# Nanobody variants against toxin RelG

Target, toxin RelG from Flavisolibacter ginsenosidimutans: MYKVFVSEKVENEVKKIPIQYAKKIVEKINLLSENPRPYGNNKLSGFDNLYRIRVGIYRIIYTIEDEILTVEVVKVDHRNSAYK

Starting nanobody, numbered sequentially along the chain: QVQLQESGGGLVQPGGSLRLSCSASGSISRIYSMGWYRQALGKQRELVANIDDEGTTYYIDSVKGRFTISRDNAKNMVYLQMNSLKPEDTAVYFCNALVVYPGFLQIGKRYWGQGTQVTVSS

Here is the predicted structure of the unmutated complex.
Amino acid sequence: MYKVFVSEKVENEVKKIPIQYAKKIVEKINLLSENPRPYGNNKLSGFDNLYRIRVGIYRIIYTIEDEILTVEVVKVDHRNSAYK
Amino acid sequence: QVQLQESGGGLVQPGGSLRLSCSASGSISRIYSMGWYRQALGKQRELVANIDDEGTTYYIDSVKGRFTISRDNAKNMVYLQMNSLKPEDTAVYFCNALVVYPGFLQIGKRYWGQGTQVTVSS
């Protein structure tokens, strides 16, 4: 079972997201403890151990260290950068 | 506001031993894990050994049986005993700590020392 951590920056970003999406994002982050490579994950090319999953128009970017069962969420952002 | 300071690096002959130490100081909430990474010239930094807050240890295969990580939680110290050193162990060794902070999600921040050089050469 993996330990999942977020940065302070990521926690602050999630706080700015409308609650109905934020709840889904938090749920997906917590589920990474049971399966860090859920269906629909993408390993980002050109980076070691960096992965992406999507929650609606948001994406969650995280690292996996399998040897020490650790996941670190490094970014949560809006896929479409048109507006706020 | 956590500072990590390594010590114990140096030049040693093949087959020799070194003991690395790292102290954590500052405004420390809770240290979940401490560990050692190394970076050889021209290579990416790699995890060498890690110890979590329950005492669970990890070592990369190339150092198993030769290196021992230990932790003194009361002093916020981590140690790496390196025995039977080989030229391929030559690298800058970095102390790392994963510190947990309060939040509605599990907030963690990694802190790194400045590194200590270990050189294994005849």
């Amino acid at each position: 079972m993996y330990k999942v951590f977020v940065s302070e920056k990521v926690e602050n970003e999630v706080k700015k997201i409308p609650i109905q999406y934020a709840k889904k994002i938090v749920e997906k982050i917590n589920l990474l403890s049971e399966n860090p490579r859920p269906y629909g994950n993408n390993k980002l090319s050109g980076f070691d151990n960096l992965y992406r999953i999507r929650v609606g128009i948001y994406r969650i970017i995280y690292t996996i260290e399998d040897e020490i069962l650790t996941v670190e969420v490094v970014k949560v952002d809006h896929r479409n950068s048109a507006y706020k | 506001q956590v500072q990590l300071q390594e010590s114990g690096g140096g030049l040693v002959q093949p087959g020799g031993s070194l003991r690395l130490s790292c102290s954590a100081s500052g405004s420390i909430s809770r240290i979940y894990s401490m560990g050692w990474y190394r970076q050889a010239l021209g290579k990416q930094r790699e995890l060498v050994a890690n110890i979590d807050d329950e005492g669970t240890t990890y070592y990369i295969d190339s150092v198993k049986g030769r290196f021992t990580i230990s932790r003194d939680n009361a002093k916020n110290m981590v140690y790496l005993q390196m025995n039977s050193l080989k030229p391929e162990d030559t690298a800058v060794y970095f102390c790392n700590a994963l510190v947990v902070y309060p939040g509605f999600l599990q907030i963690g921040k990694r802190y790194w020392g400045q590194g200590t050089q270990v050189t294994v050469s005849s």

All structures and outcomes described here are predicted by a model, and none has been measured.

## L105I

The CDR3 replacement L105I is predicted to weaken binding relative to the starting design, which stays as the template, the best design so far. L105 lies against target V6 and V26, and its backbone hydrogen-bonds to target E11. Isoleucine keeps the hydrophobic contacts and adds target I29, but that hydrogen bond disappears, as does one from binder Q106 to the backbone of target V4. Branching close to the main chain may make isoleucine an awkward fit.

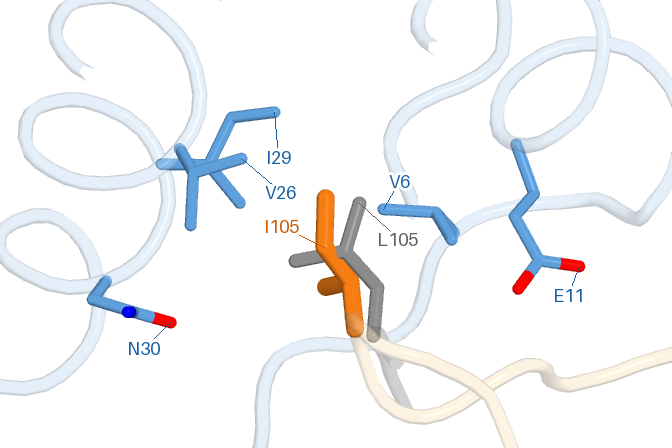
L105I near target V6, E11, V26 and I29, with the old side chain in gray, the new one in orange and target residues in blue. The close-ups each come from a single predicted structure, whose polar contacts are dashed; the text follows the consensus of the predictions, so the two can differ.

## L98K and F104L

Together, L98K and F104L in CDR3 are predicted to be strongly deleterious and are not kept. In the template, L98 rests on target F5, while F104 covers helix residues E11, V14 and K15 of the target. The variant has no reliable modelled placement, so the effects of the added charge and the lost ring cannot be separated.

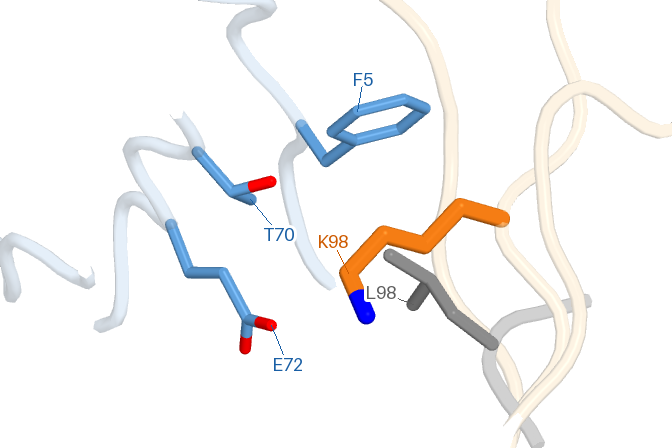
L98K beside target F5, T70 and E72.

## N50M

N50M in CDR2 gives a much poorer predicted binder, and the template stands. N50 touches I68 in a target loop. Methionine might seem a natural partner for isoleucine, yet the model no longer docks the nanobody with confidence. Its longer side chain may not fit the space available.

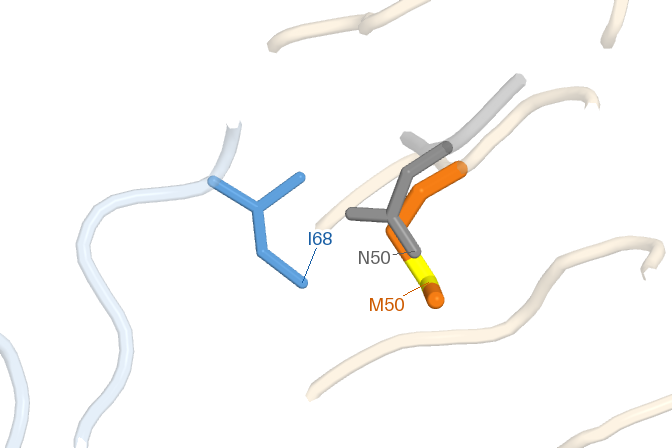
N50M next to target I68.

## Y58V

Y58V, also in CDR2, is predicted to strengthen binding and becomes the template. Tyrosine spans target E67 and I68. Valine touches only I68, and binder framework residue L47 now meets E67. A compact hydrophobic side chain plausibly lets this target loop settle against the framework.

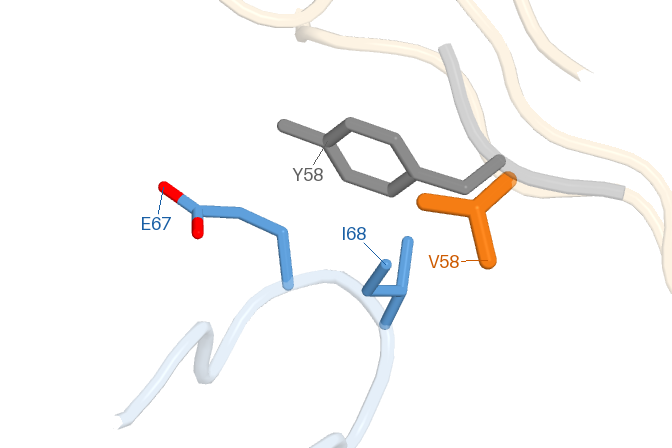
Y58V with target E67 and I68.

## V100I and F104S

The CDR3 pair V100I and F104S is predicted to weaken binding sharply and is dropped. It enlarges a residue that sits on target F5 and swaps the ring on the target helix for a small polar group. Crowding or lost hydrophobic cover could be responsible, but the modelled complex is too uncertain to tell.

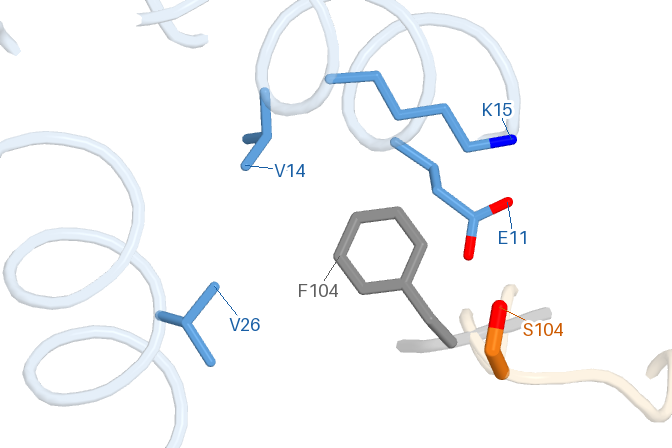
F104S, laid onto the template's pose, with target E11, V14, K15 and V26.

## Y32F, L105I and G108K

Combining Y32F in CDR1 with L105I and G108K yields a far poorer predicted binder, leaving the template unchanged. In the template, Y32 contacts target K3 and F5, and G108 forms a main-chain hydrogen bond with target V6, as in strand pairing. No dependable binding mode emerges for the variant. L105I is already unfavorable alone, and removing the tyrosine hydroxyl or placing lysine at the paired position may add to the cost.

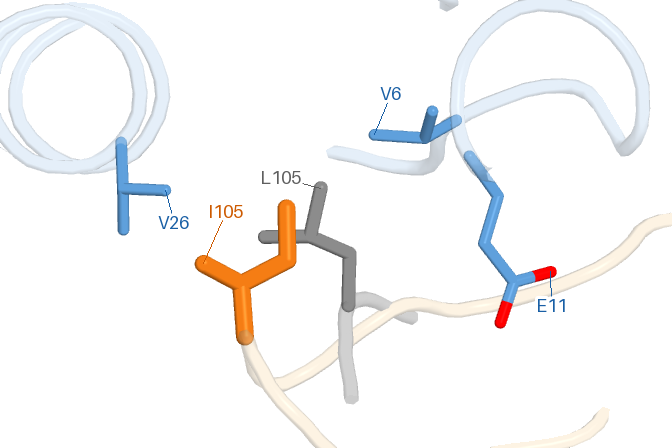
L105I among target V6, E11 and V26.

## N50S, L105N and G108D

N50S, L105N and G108D are predicted to be highly deleterious as a set, and none is retained. The model finds no convincing complex, so any explanation rests on the template. Serine shortens the residue touching target I68, asparagine brings a polar amide to hydrophobic V6 and V26 of the target, and aspartate adds negative charge near target E72.

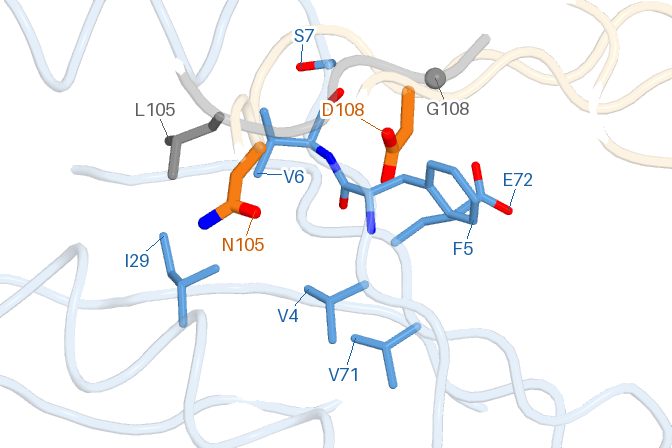
L105N and G108D, laid onto the template's pose, near target V4, F5, V6, I29 and E72.

## L98R and G108S

The CDR3 replacements L98R and G108S are predicted to be beneficial, and both enter the template. Arginine preserves leucine's contact with target F5 and takes over the salt bridge to target E72 from binder R110. Serine keeps the main-chain bond to target V6 while also touching F5, and binder L47 gains target I68. Arginine seems suited to lying along a ring and reaching an acid beyond it, though the gain belongs to the pair.

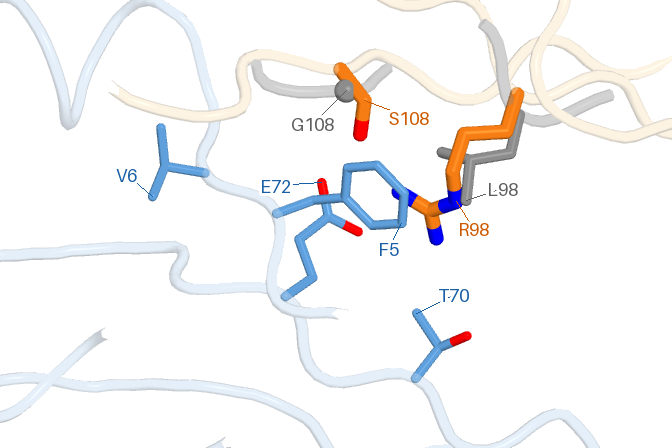
G108S and L98R around target F5, V6, T70 and E72.

## I107D

I107D in CDR3 is predicted to weaken binding, so isoleucine stays. I107 leans on target E8 and E11. Aspartate touches target V6 and E11 instead, placing its negative charge close to that of E11, and the backbone hydrogen bond from binder L105 to E11 is lost. Repulsion from the acidic helix is a likely cause.

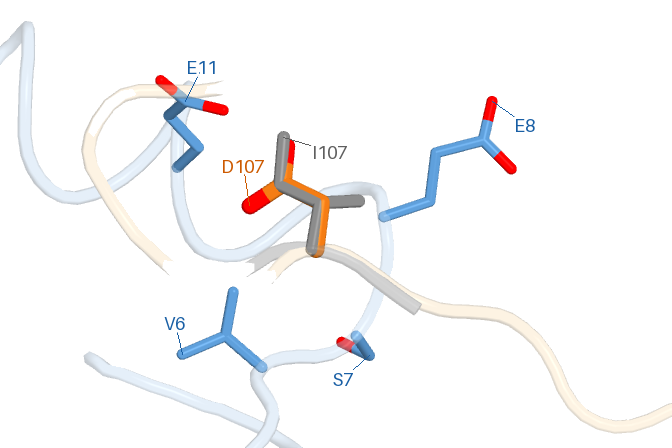
I107D facing target V6, S7, E8 and E11.

## V58I and S108G

With V58I and S108G, the nanobody is a poorer predicted binder, and the template holds. I58 gives up valine's contact with target I68 and only grazes E67. Glycine still pairs with the backbone of target V6 but no longer touches F5. Each replacement removes some packing, and either could account for the decline.

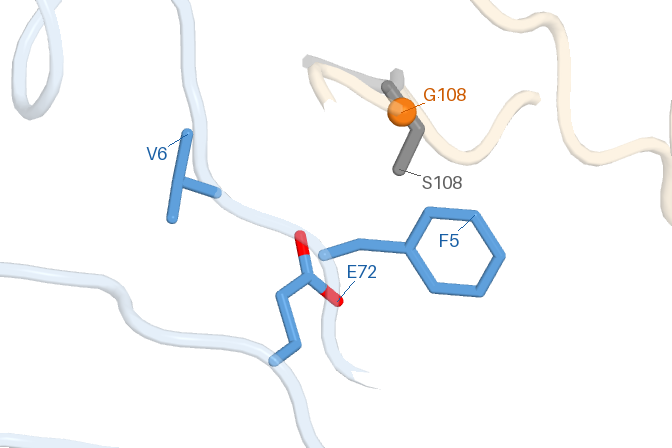
S108G alongside target F5, V6 and E72.

## R98L and S108A

R98L with S108A is predicted to be strongly deleterious and is not adopted. Both positions still touch target F5, and A108 keeps the main-chain bond to target V6. The salt bridge to target E72 passes from binder position 98 back to R110. This suggests that R98 is the better partner for E72, although the missing serine hydroxyl may also matter.

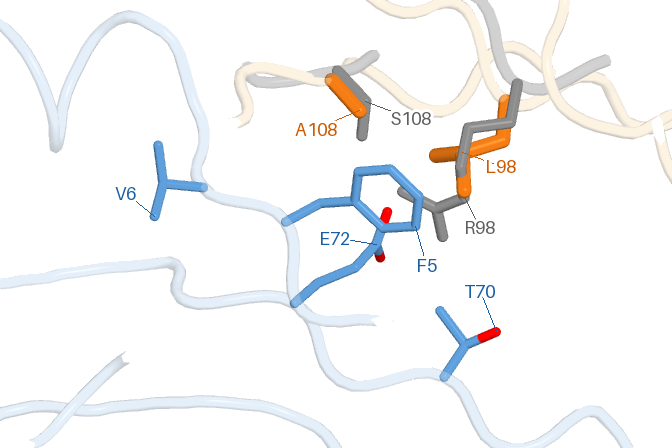
S108A and R98L near target F5, V6, T70 and E72.

## L105I with R98 and S108 present

On the current template, L105I is again predicted to weaken binding, and leucine remains. As before, isoleucine adds target I29 to its contacts with V6 and V26 and loses the backbone hydrogen bond to target E11. Binder Q106 keeps its bond to target V4 this time, so that bond is unlikely to be the whole explanation for the earlier result.

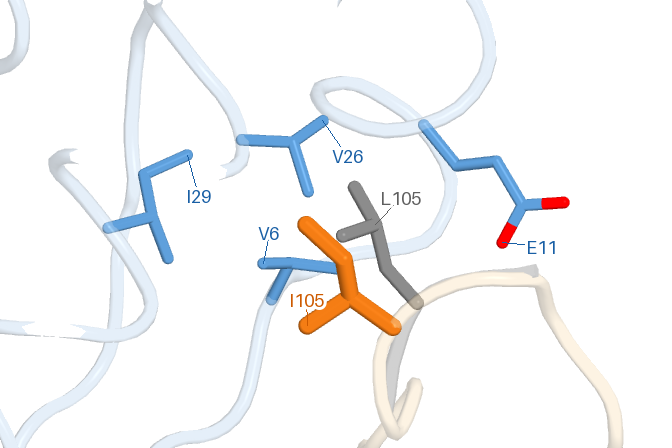
L105I set against target V6, E11, V26 and I29.

## N50A and V58L

The CDR2 pair N50A and V58L makes a much poorer predicted binder and is set aside. Alanine scarcely reaches target I68, while leucine maintains valine's contact with it. In CDR3, F104 gains target V26 and L105 gains target I29. Thinner packing around I68 may contribute, but the contacts do not explain so large a drop.

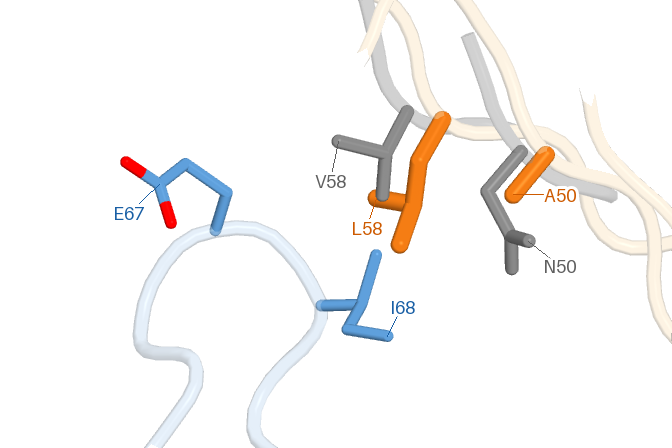
V58L and N50A at target E67 and I68.

## Y101K, Q106I and I107V

Y101K, Q106I and I107V, all in CDR3, are together predicted to strengthen binding and form the new template. Y101 has no persistent target contact, whereas lysine makes a salt bridge with target E8. I106 gives up glutamine's hydrogen bond to target V4 but keeps the F5 contact and the main-chain pairing with V6. V107 touches target E8 and E11, as isoleucine does.

Binder F104 and L105 gain target V26 and I29 respectively, and lose their backbone hydrogen bonds to E11, which therefore appear dispensable. The new charge pair and a strand-favoring isoleucine could both help, but neither is tested alone.

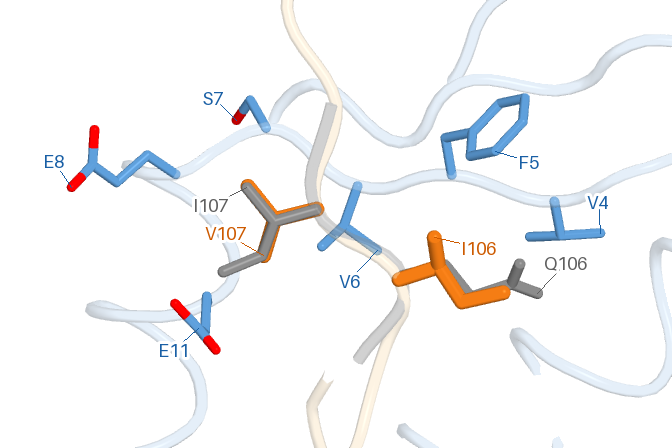
I107V and Q106I along target V4, F5, V6, E8 and E11.

## R98N, I106M and S108L

R98N, I106M and S108L are predicted to weaken binding greatly, and the template is kept. Asparagine loses arginine's hold on target F5 and E72, leaving binder R110 to bridge to E72. M106 and L108 preserve the F5 contacts and V6 pairing, with leucine also pressing on E72. Elsewhere, binder Y32 hydrogen-bonds to target K3 and V58 meets target E67, while L47 loses target I68 and L105 loses target I29. Removing R98 is a plausible cause, though the bulk at 108 may contribute.

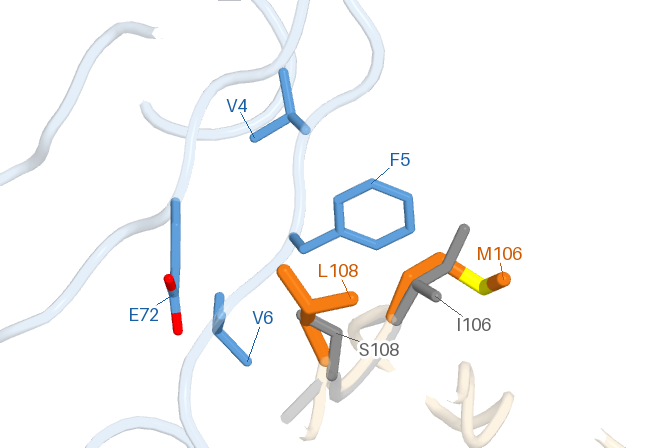
S108L and I106M with target V4, F5, V6 and E72.

## V58Y, I106G and V107A

The variant carrying V58Y, I106G and V107A is a far poorer predicted binder and goes no further. Tyrosine again spans target E67 and I68, and binder L47 loses both, consistent with the ring keeping that loop off the framework. G106 and A107 only brush the target, and the main-chain bond from 106 to target V6 disappears. Binder K101 packing against target E8 and a restored F104 backbone bond to target E11 apparently cannot compensate.

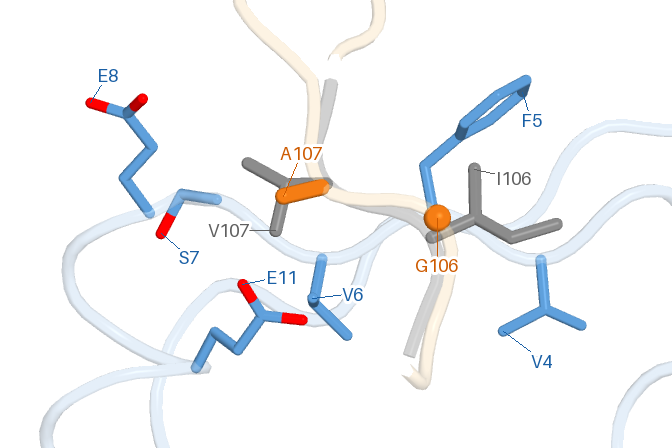
V107A and I106G beside target F5, V6, E8 and E11.

## Y32W, L105P and R110K

Y32W, L105P and R110K are predicted to be severely deleterious in combination and are not carried forward. W32 still touches target K3 and F5, and P105 still touches target V6, V26 and I29. K110 bridges to target E72 instead of E65, and binder F104 comes away from target E11, V14 and K15. Proline's constrained backbone may distort CDR3, but the replacements are not separated.

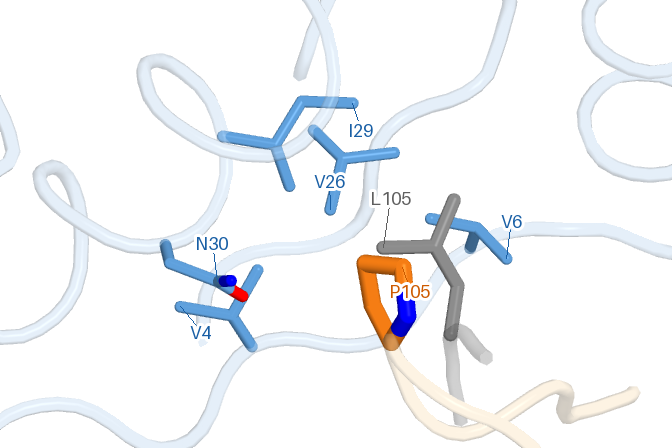
L105P amid target V4, V6, V26 and I29.

## F104V

F104V is predicted to be neutral, so the template keeps phenylalanine. The ring contacts target E11, V14, K15 and V26, whereas valine only skims V26 and N30. This much packing seems to matter little here, which cautions against blaming position 104 for the earlier F104L and F104S results.

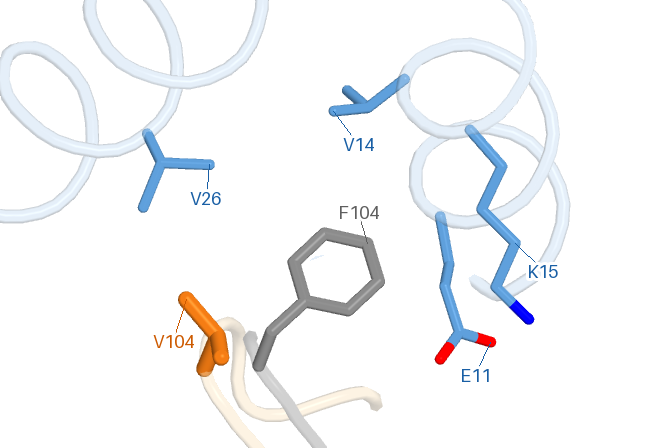
F104V by target E11, V14, K15 and V26.

## Y32R, N50L and L105V

Y32R, N50L and L105V together give a poorer predicted binder and leave the template in place. R32 loses tyrosine's packing and brings positive charge close to target K3. L50 keeps the contact with target I68, though binder L47 loses target E67. V105 shifts from target V26 toward V4 and F5 while retaining V6 and I29. Charge repulsion and the altered fit at 105 are both plausible costs.

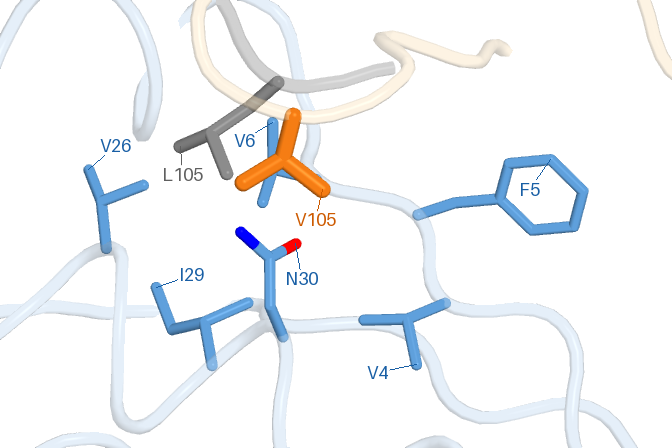
L105V near target V4, F5, V6, V26 and I29.

## The design with Y58V, L98R, Y101K, Q106I, I107V and G108S

The best design overall carries these six replacements. It is a far better predicted binder than the starting nanobody, and its interface is modelled with confidence.

Final sequence: QVQLQESGGGLVQPGGSLRLSCSASGSISRIYSMGWYRQALGKQRELVANIDDEGTTVYIDSVKGRFTISRDNAKNMVYLQMNSLKPEDTAVYFCNARVVKPGFLIVSKRYWGQGTQVTVSS

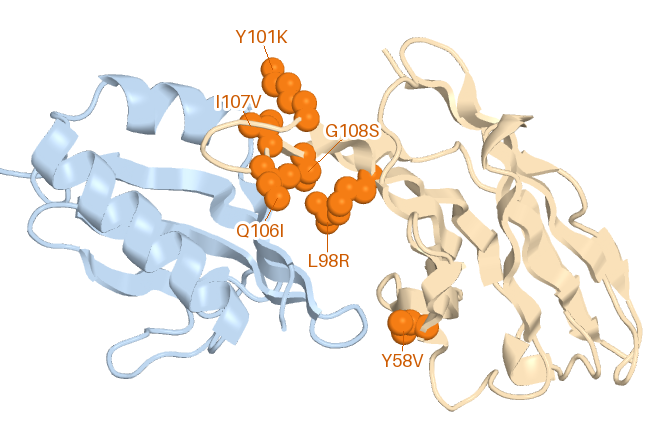
The whole final complex, with the target in pale blue, the binder in pale orange and side chains that differ from the start as orange spheres.

## What RelG wants from a binder

The predictions favor a CDR3 that pairs with the target strand at V6 through binder positions 106 and 108, while Y32, R98, V100, I106 and S108 surround target F5. Leucine is the preferred side chain at 105, against target V6, V26 and I29. Neighboring F104 can shrink to valine with little predicted effect.

Around this core, the favored design answers target acids with basic side chains: R98 for E72, K101 for E8 and R110 for E65, which also hydrogen-bonds to binder Y37. The target loop at E67 and I68 is best served by a compact valine at 58, alongside binder L47 and N50. Support for R98, K101, I106, V107 and S108 comes from combined replacements, so their individual value is uncertain.

The clearest things to avoid, according to the predictions, are isoleucine at 105, methionine at 50, tyrosine at 58 and an acid at 107. Combined variants also argue, less directly, against positive charge at 32, large side chains at 108, proline or a polar residue at 105, and stripping 106 and 107 down to glycine and alanine.